The target is a Uma2 family endonuclease from Actinomycetes.

Target sequence: MTGILLDVPFEISDGKLEIMPPPSIWHQMTARRIETLLEARYPAAVSDVTTAIGDNGRRPDVLALHVPLEEIIRQRLRAAVPDMIEVAVEVISHDYTDKANDAVSVRRDREVKFHEYAAAGIPEYWIVDEVAEDPVDASVEIYHLRDGSYVPVALVRLSALLAGQAQIPDRA

Starting binder sequence: RLDLYGLVIPIDFKGTRRGYRRAFERLEEHFDREFGLDLSPFVDRLEISDDSSQADFWDLLREFLSLVAQRLAEQQ

In silico complex, binder last:
Amino acid sequence: MTGILLDVPFEISDGKLEIMPPPSIWHQMTARRIETLLEARYPAAVSDVTTAIGDNGRRPDVLALHVPLEEIIRQRLRAAVPDMIEVAVEVISHDYTDKANDAVSVRRDREVKFHEYAAAGIPEYWIVDEVAEDPVDASVEIYHLRDGSYVPVALVRLSALLAGQAQIPDRA
Amino acid sequence: RLDLYGLVIPIDFKGTRRGYRRAFERLEEHFDREFGLDLSPFVDRLEISDDSSQADFWDLLREFLSLVAQRLAEQQ
């Protein structure tokens, strides 16, 4: 029987298929704002694009790329690879109904992907999280790759970046 | 709402043609056991060549999971 295909988001992590929960409205809004911010700084920014990293398949929330989208489209590329990536951004998805699942989700962005993206040579990584005192805003931790490891270079509010009251640090 | 969101399924594969096929056999067993779905017609018709890429495997996973979602919806 031929049916209508549905897009079911997933990642491949160390021999496991991980089926992703749908993102919250806050997550989608925050990712879109970061995409717009990075699109002004880099030749391209995209959201939720499949990315090949070794044997893993990832879906970073936002990518800034050093190649224009027109070239990606002309080449019919179905996945991003580390060589085209200037910035990878993960917006933490919390599970307030299941503390164990929440801890797994947080560890994935703060430890697993943190080391994986560094090992892949991605020069800049953003970890973006909720701000308890202002649920519309976000905290942005910015890391730069140095000698195979990420070092923190900024902790700022997304609202401050959008308002021009804080700046994204230049990479040397 | 799909009942499969948030699942983590160990599929024990390497990025090889045999590994990709075994991954689908493991997935078929999982969804039969957990949801009573018969997905063997999909697995039996898989065409995975020696030069298949990761992106080709991911396209097949996308198609497989879409079929799972459709079959779960039909059970309701």
């Amino acid at each position: 029987m031929t049916g209508i295909l549905l897009d079911v988001p997933f990642e491949i992590s160390d021999g496991k298929l991980e089926i992703m929960p749908p993102p919250s409205i806050w997550h989608q809004m925050t990712a879109r704002r970061i995409e717009t911010l990075l699109e002004a700084r880099y030749p391209a920014a995209v959201s939720d694009v499949t990315t090949a990293i070794g044997d893993n398949g990832r879906r970073p929330d936002v990518l800034a790329l050093h190649v224009p989208l027109e070239e990606i489209i002309r080449q019919r590329l179905r996945a991003a690879v580390p060589d085209m990536i200037e910035v990878a951004v993960e917006v933490i998805s919390h599970d307030y109904t299941d503390k164990a699942n929440d801890a797994v989700s947080v560890r994935r962005d703060r430890e697993v992907k943190f080391h994986e993206y560094a090992a892949a040579g991605i020069p800049e990584y953003w970890i973006v999280d909720e701000v308890a005192e202002d649920p519309v805003d976000a905290s942005v931790e910015i890391y730069h790759l140095r000698d195979g490891s990420y070092v923190p270079v900024a902790l700022v509010r997304l609202s401050a970046l959008l308002a021009g009251q804080a700046q994204i640090p230049d990479r040397a | 709402r799909l009942d499969l969101y948030g699942l983590v399924i160990p599929i024990d594969f390497k990025g090889t043609r045999r590994g990709y096929r075994r991954a689908f056999e493991r997935l078929e067993e999982h969804f039969d056991r957990e949801f009573g779905l018969d997905l063997s017609p999909f697995v039996d018709r898989l065409e995975i060549s020696d030069d298949s890429s990761q992106a080709d495997f991911w396209d097949l996973l996308r198609e497989f999971l879409s079929l799972v979602a459709q079959r779960l919806a039909e059970q309701q």

All structures and binding effects described here are predicted by computation, and none has been measured at the bench.

## Variant 1: Q54N

Gln54, in the binder's third helix, hydrogen bonds to the backbone of target Gly54 and Asp55 and leans against Asp55. Scored by prediction, Q54N is neutral, so the starting sequence remains the working design.

Asparagine offers the same amide on a shorter arm. It keeps the bond to target Gly54 but lets go of Asp55, while binder Leu4 picks up target Val8. Either the Asp55 contact is worth little, or the changes offset each other.

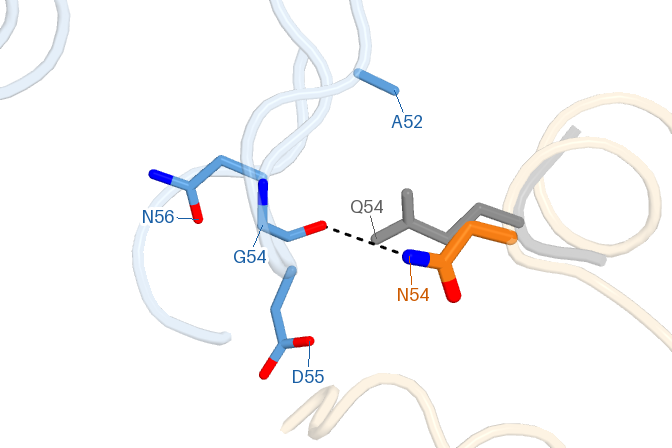
Q54N near target Gly54, Asp55 and Asn56, with the old side chain gray, the new one orange and target residues blue. In every panel, a dashed line is a polar contact in that particular model; a bond that most other predictions lack is treated as absent in the text.

## Variant 2: G6I

Binder Gly6 sits in the first strand, where its backbone hydrogen bonds with that of target Ile19. With G6I, the binder is predicted to engage the target far less readily, and the glycine stays.

The variant has no reliable docked arrangement, so its contacts cannot be read. Glycine fits tight spaces and adopts backbone angles that a β-branched residue resists, and isoleucine may upset the strand pairing on either count.

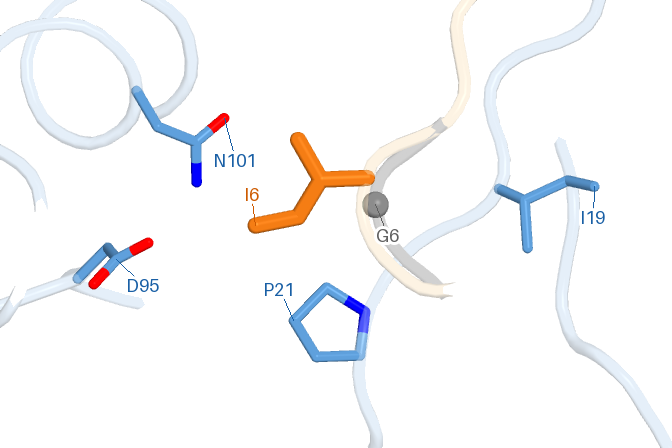
G6I with target Ile19, Pro21, Asp95 and Asn101.

## Variant 3: L61F

Leu61, in the binder's third helix, rests against a hydrophobic patch made of target Phe10, Ile12 and Leu17. The bottom line on L61F is much poorer predicted binding, and the swap is dropped.

No trustworthy placement on the target emerges. Phenylalanine is suitably oily, so I suspect shape: a broad, rigid ring may not fit where the aliphatic chain did.

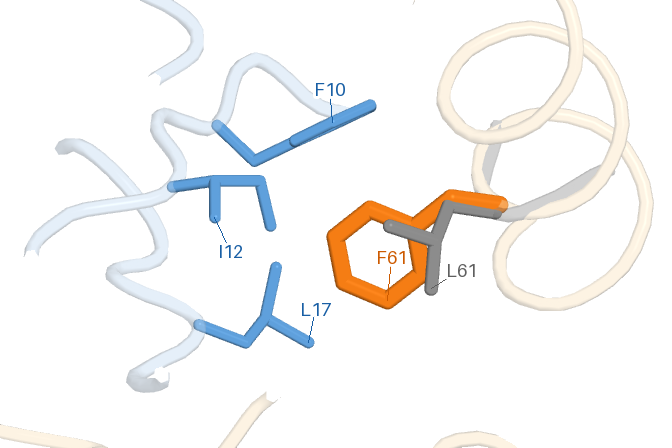
L61F laid onto the earlier design's pose, beside target Phe10, Ile12 and Leu17.

## Variant 4: L65A

One turn along the helix, binder Leu65 touches target Val8, Phe10, Leu17 and Ile19. L65A scores as a large predicted loss, so the leucine is retained.

The binder's position again becomes uncertain. Cutting leucine back to a methyl group probably leaves a hollow in the hydrophobic center of the interface.

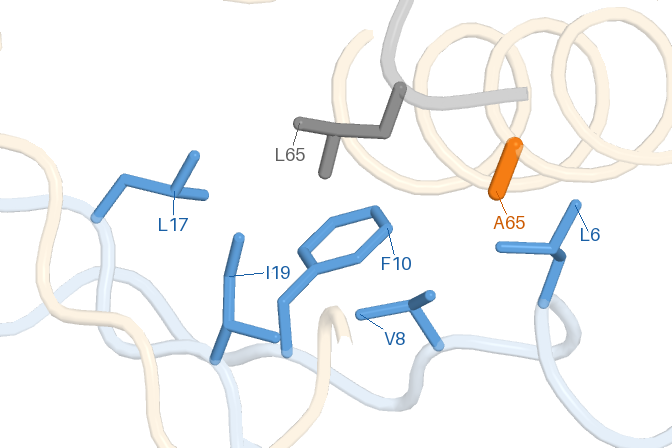
L65A among target Leu6, Val8, Phe10, Leu17 and Ile19.

## Variant 5: L61K

This swap returns to binder Leu61 and its seat against target Phe10, Ile12 and Leu17. Carrying L61K, the binder is expected to bind far less readily, and the working design is unchanged.

There is no dependable model of this complex. Lysine is flexible, but its charged tip would have to shed water among nonpolar neighbors, a cost that likely outweighs any packing by its carbon chain.

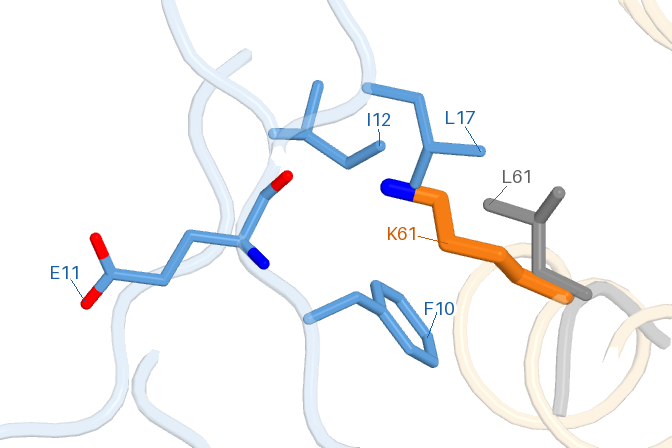
L61K laid onto the earlier design's pose, with target Phe10, Glu11, Ile12 and Leu17.

## Variant 6: W58F

Trp58, also in the binder's third helix, spreads across target Phe10, Thr50, Ala52, Asn56 and Gly57. For W58F the bottom line is improved predicted binding, and this variant becomes the working design.

The smaller ring keeps target Thr50, Ala52 and Gly57 and gives up Phe10 and Asn56. New hydrogen bonds run from the backbone of binder Gly15 to target Asp55, and from binder Gln54 to the backbone of target Asn56. Tryptophan may have been a little oversized, with phenylalanine letting this part of the binder settle more comfortably.

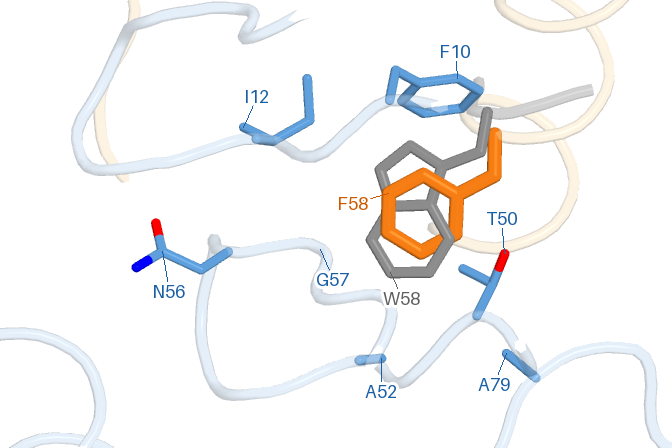
W58F with target Phe10, Thr50, Ala52, Asn56 and Gly57.

## Variant 7: L7Y

Binder Leu7, in the first strand, both pairs with the backbone of target Ile19 and lies against that residue. The computed verdict on L7Y is a loss, so Leu7 stays.

Tyrosine preserves both interactions, although the bond from binder Gly15 to target Asp55 disappears. The local contacts do not explain the result; the larger ring simply finds no new partner on the target.

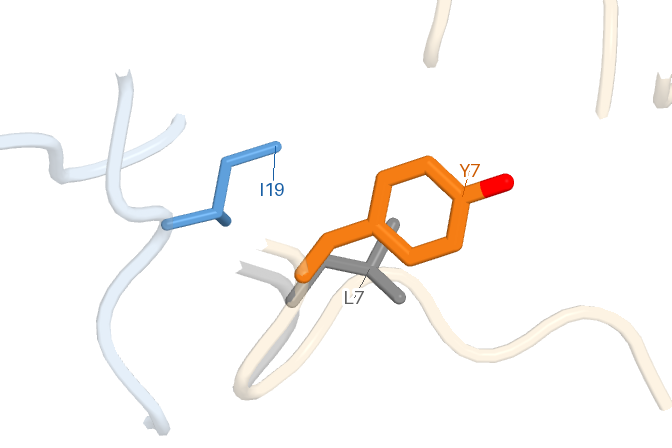
L7Y next to target Ile19.

## Variant 8: L65M

In the working design, binder Leu65 nestles against target Val8, Phe10 and Leu17. With L65M, the binder is predicted to bind less readily, and the swap is set aside.

Methionine keeps target Val8 and Phe10 but trades Leu17 for Ile19, and both hydrogen bonds that arrived with W58F vanish. Taken with the alanine result, this suggests that the site needs leucine's branched shape as well as its bulk.

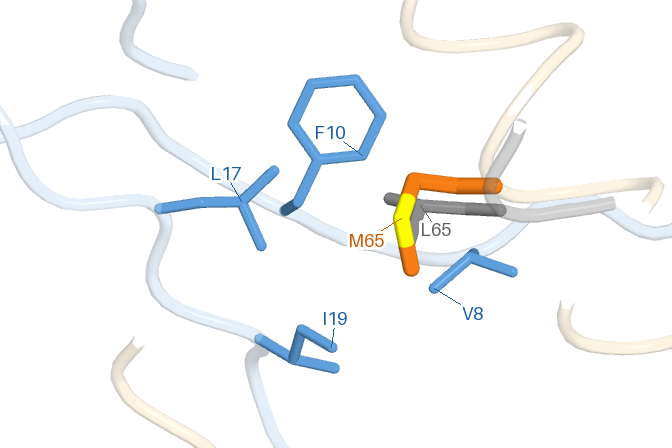
L65M among target Val8, Phe10, Leu17 and Ile19.

## Variant 9: I11F

Ile11, in the loop after the binder's first strand, makes a backbone hydrogen bond with target Gly15 and touches target Lys16 and Leu17. I11F comes down to poorer predicted binding and is not carried forward.

Phenylalanine keeps all of this and adds target Ile12, which binder Phe57 and Phe58 now also reach. The link from binder Gly15 to target Asp55 is lost. The ring may crowd its neighbors into a less favorable arrangement, so the added contact need not mean a better fit.

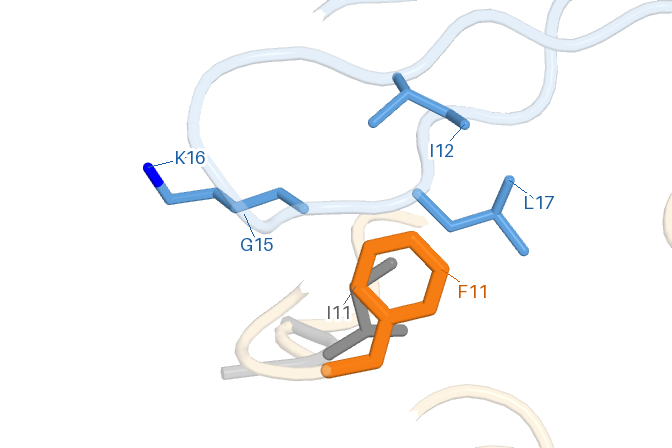
I11F with target Ile12, Gly15, Lys16 and Leu17.

## Variant 10: L61M

Binder Leu61 at this stage contacts target Phe10 and Ile12. L61M scores as a predicted gain and joins W58F in the working design.

Methionine lies against target Phe10 and Leu17, while binder Phe57 takes over Ile12. Uncharged, unlike lysine, and pliable, unlike phenylalanine, it can probably mold itself to the patch. The bond from binder Gly15 to target Asp55 goes here too, so its loss alone is a weak explanation for the earlier setbacks.

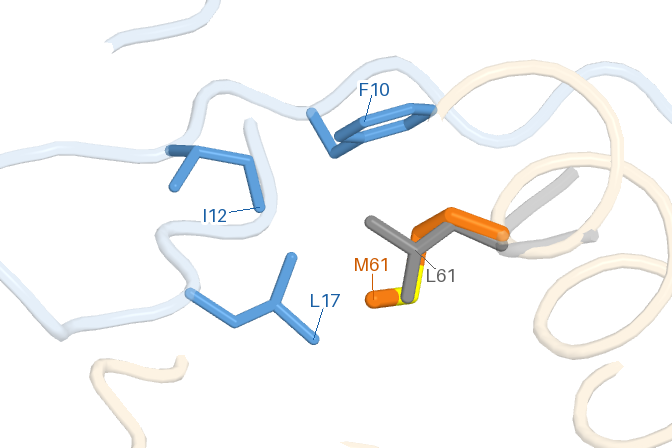
L61M against target Phe10, Ile12 and Leu17.

## Variant 11: F31Y

Phe31, in the binder's first helix, has no consistent contact with the target. Given F31Y, the binder is expected to bind less readily, so the phenylalanine remains.

The tyrosine only grazes target Ile19, which hardly accounts for the drop. One possibility is that its hydroxyl lands in nonpolar surroundings without a hydrogen-bonding partner.

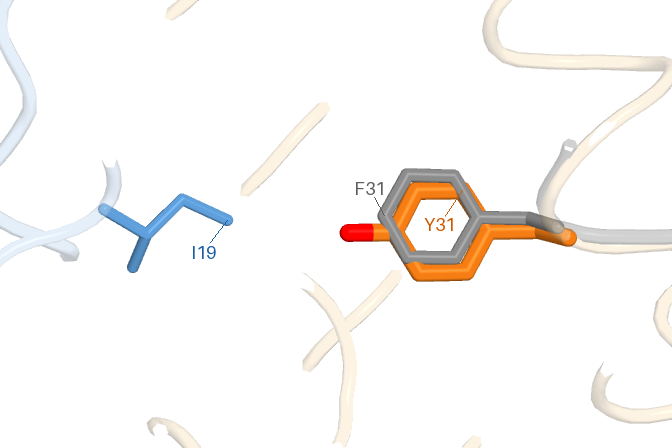
F31Y near target Ile19.

## Variant 12: F57K

Phe57, in the binder's third helix, now covers target Ile12. The upshot of F57K is much poorer predicted binding, and the swap is discarded.

Lysine makes no lasting contact with the target. Hydrogen bonds from binder Gln54 to the backbone of target Asn56, and from binder Gln70 to that of target Ile4, also disappear. Since these lie toward opposite ends of the helix, the ring may help seat the whole helix as well as shield Ile12.

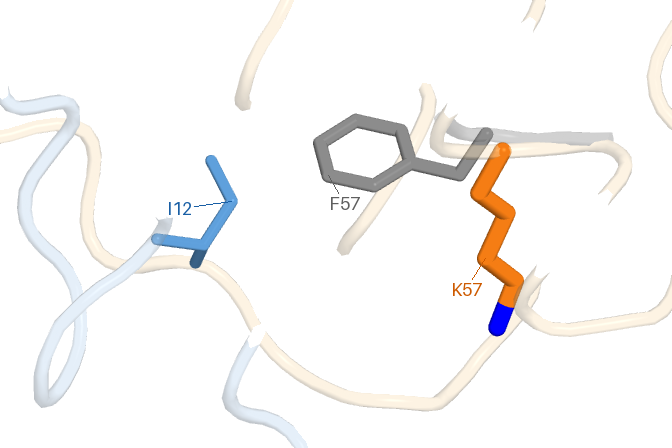
F57K beside target Ile12.

## Variant 13: D12G

Binder Asp12, in the loop beyond the first strand, forms a backbone hydrogen bond with target Gly15. The computed verdict on D12G is a gain, and it enters the working design alongside W58F and L61M.

Glycine makes the same bond, so the contacts leave the improvement unexplained. Its conformational freedom may relieve strain in the loop, or removing the negative charge may help.

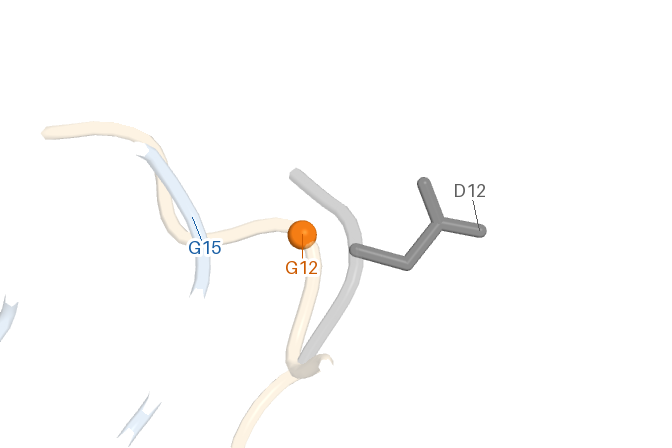
D12G next to target Gly15.

## Variant 14: V8T

Val8, in the binder's first strand, lies against target Lys16 and Glu18. With V8T, the binder is predicted to bind about as before, and the working design keeps valine.

Threonine touches the same residues. It shares valine's strand-friendly β-branched shape, and its hydroxyl is presumably tolerated because these charged neighbors leave the site open to water.

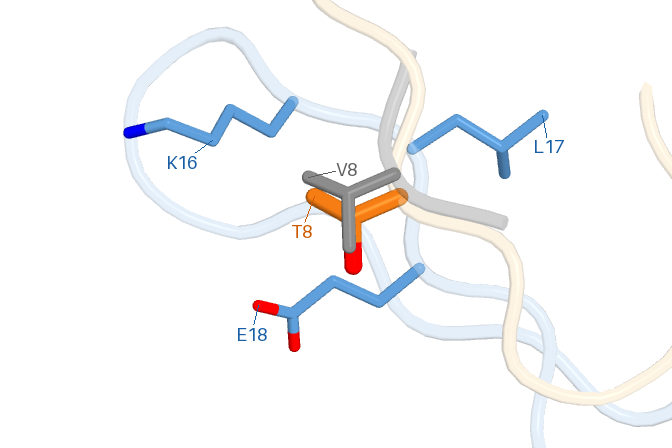
V8T with target Lys16, Leu17 and Glu18.

## Variant 15: L4N

Leu4, in the loop before the binder's first strand, sits against target Val8 and Ile19. The bottom line on L4N is poorer predicted binding, so the leucine stays.

Asparagine loses target Val8 and only brushes Ile19. Binder Tyr5 also leaves target Pro22, and binder Gly6 loses its backbone bond to target Ile19. The leucine seems to pin down this end of the strand, which a polar amide does less well.

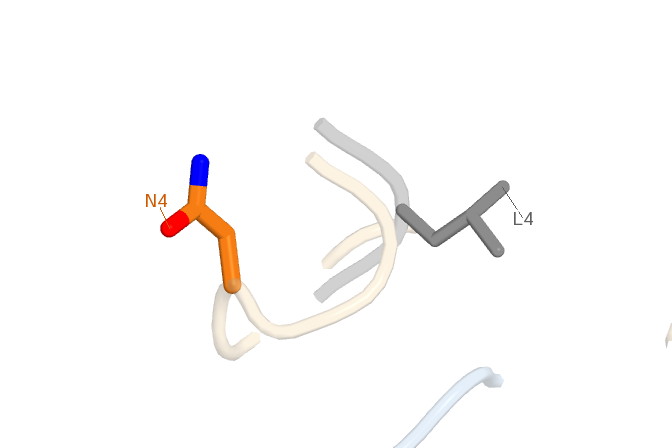
L4N, with the old binder laid onto the new pose and no target residue close enough to draw.

## What this target wants

The best design combines D12G, W58F and L61M. It is predicted to bind far better than the starting sequence, and its interface is modelled with confidence.

Final binder sequence: RLDLYGLVIPIGFKGTRRGYRRAFERLEEHFDREFGLDLSPFVDRLEISDDSSQADFFDLMREFLSLVAQRLAEQQ

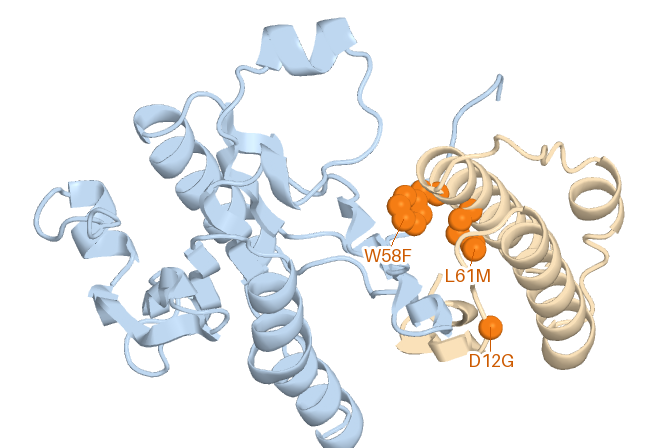
The whole final complex, with the target pale blue, the binder pale orange and the side chains changed from the start as orange spheres.

The predictions favor a binder that pairs its backbone with the target from Gly15 to Ile19 and lays a helix over the neighboring hydrophobic patch. Along the binder's strand and flanking loops, they prefer glycine at positions 6 and 12, leucine at 4 and 7, and isoleucine at 11. Position 8 accepts valine or threonine.

On the binder's third helix, the preferred side chains are Phe57 over target Ile12, Phe58 against target Thr50, Ala52 and Gly57, flexible Met61 on target Phe10 and Leu17, and branched Leu65 on target Val8, Phe10 and Leu17. Either amide serves at position 54, at least in the starting design. Binder Asp56 and Asp59 form salt bridges with target Arg78 in both the starting and final models, although no swap tests their worth.

The predictions argue against lysine at binder positions 57 and 61, isoleucine at 6, and shrinking Leu65 to alanine, the changes that cost the most along with a ring at 61. They also disfavor rings at 7 and 11, methionine at 65, and added polarity at 4 and 31. On this surface, a nonpolar side chain of the right shape appears to matter more than extra bulk.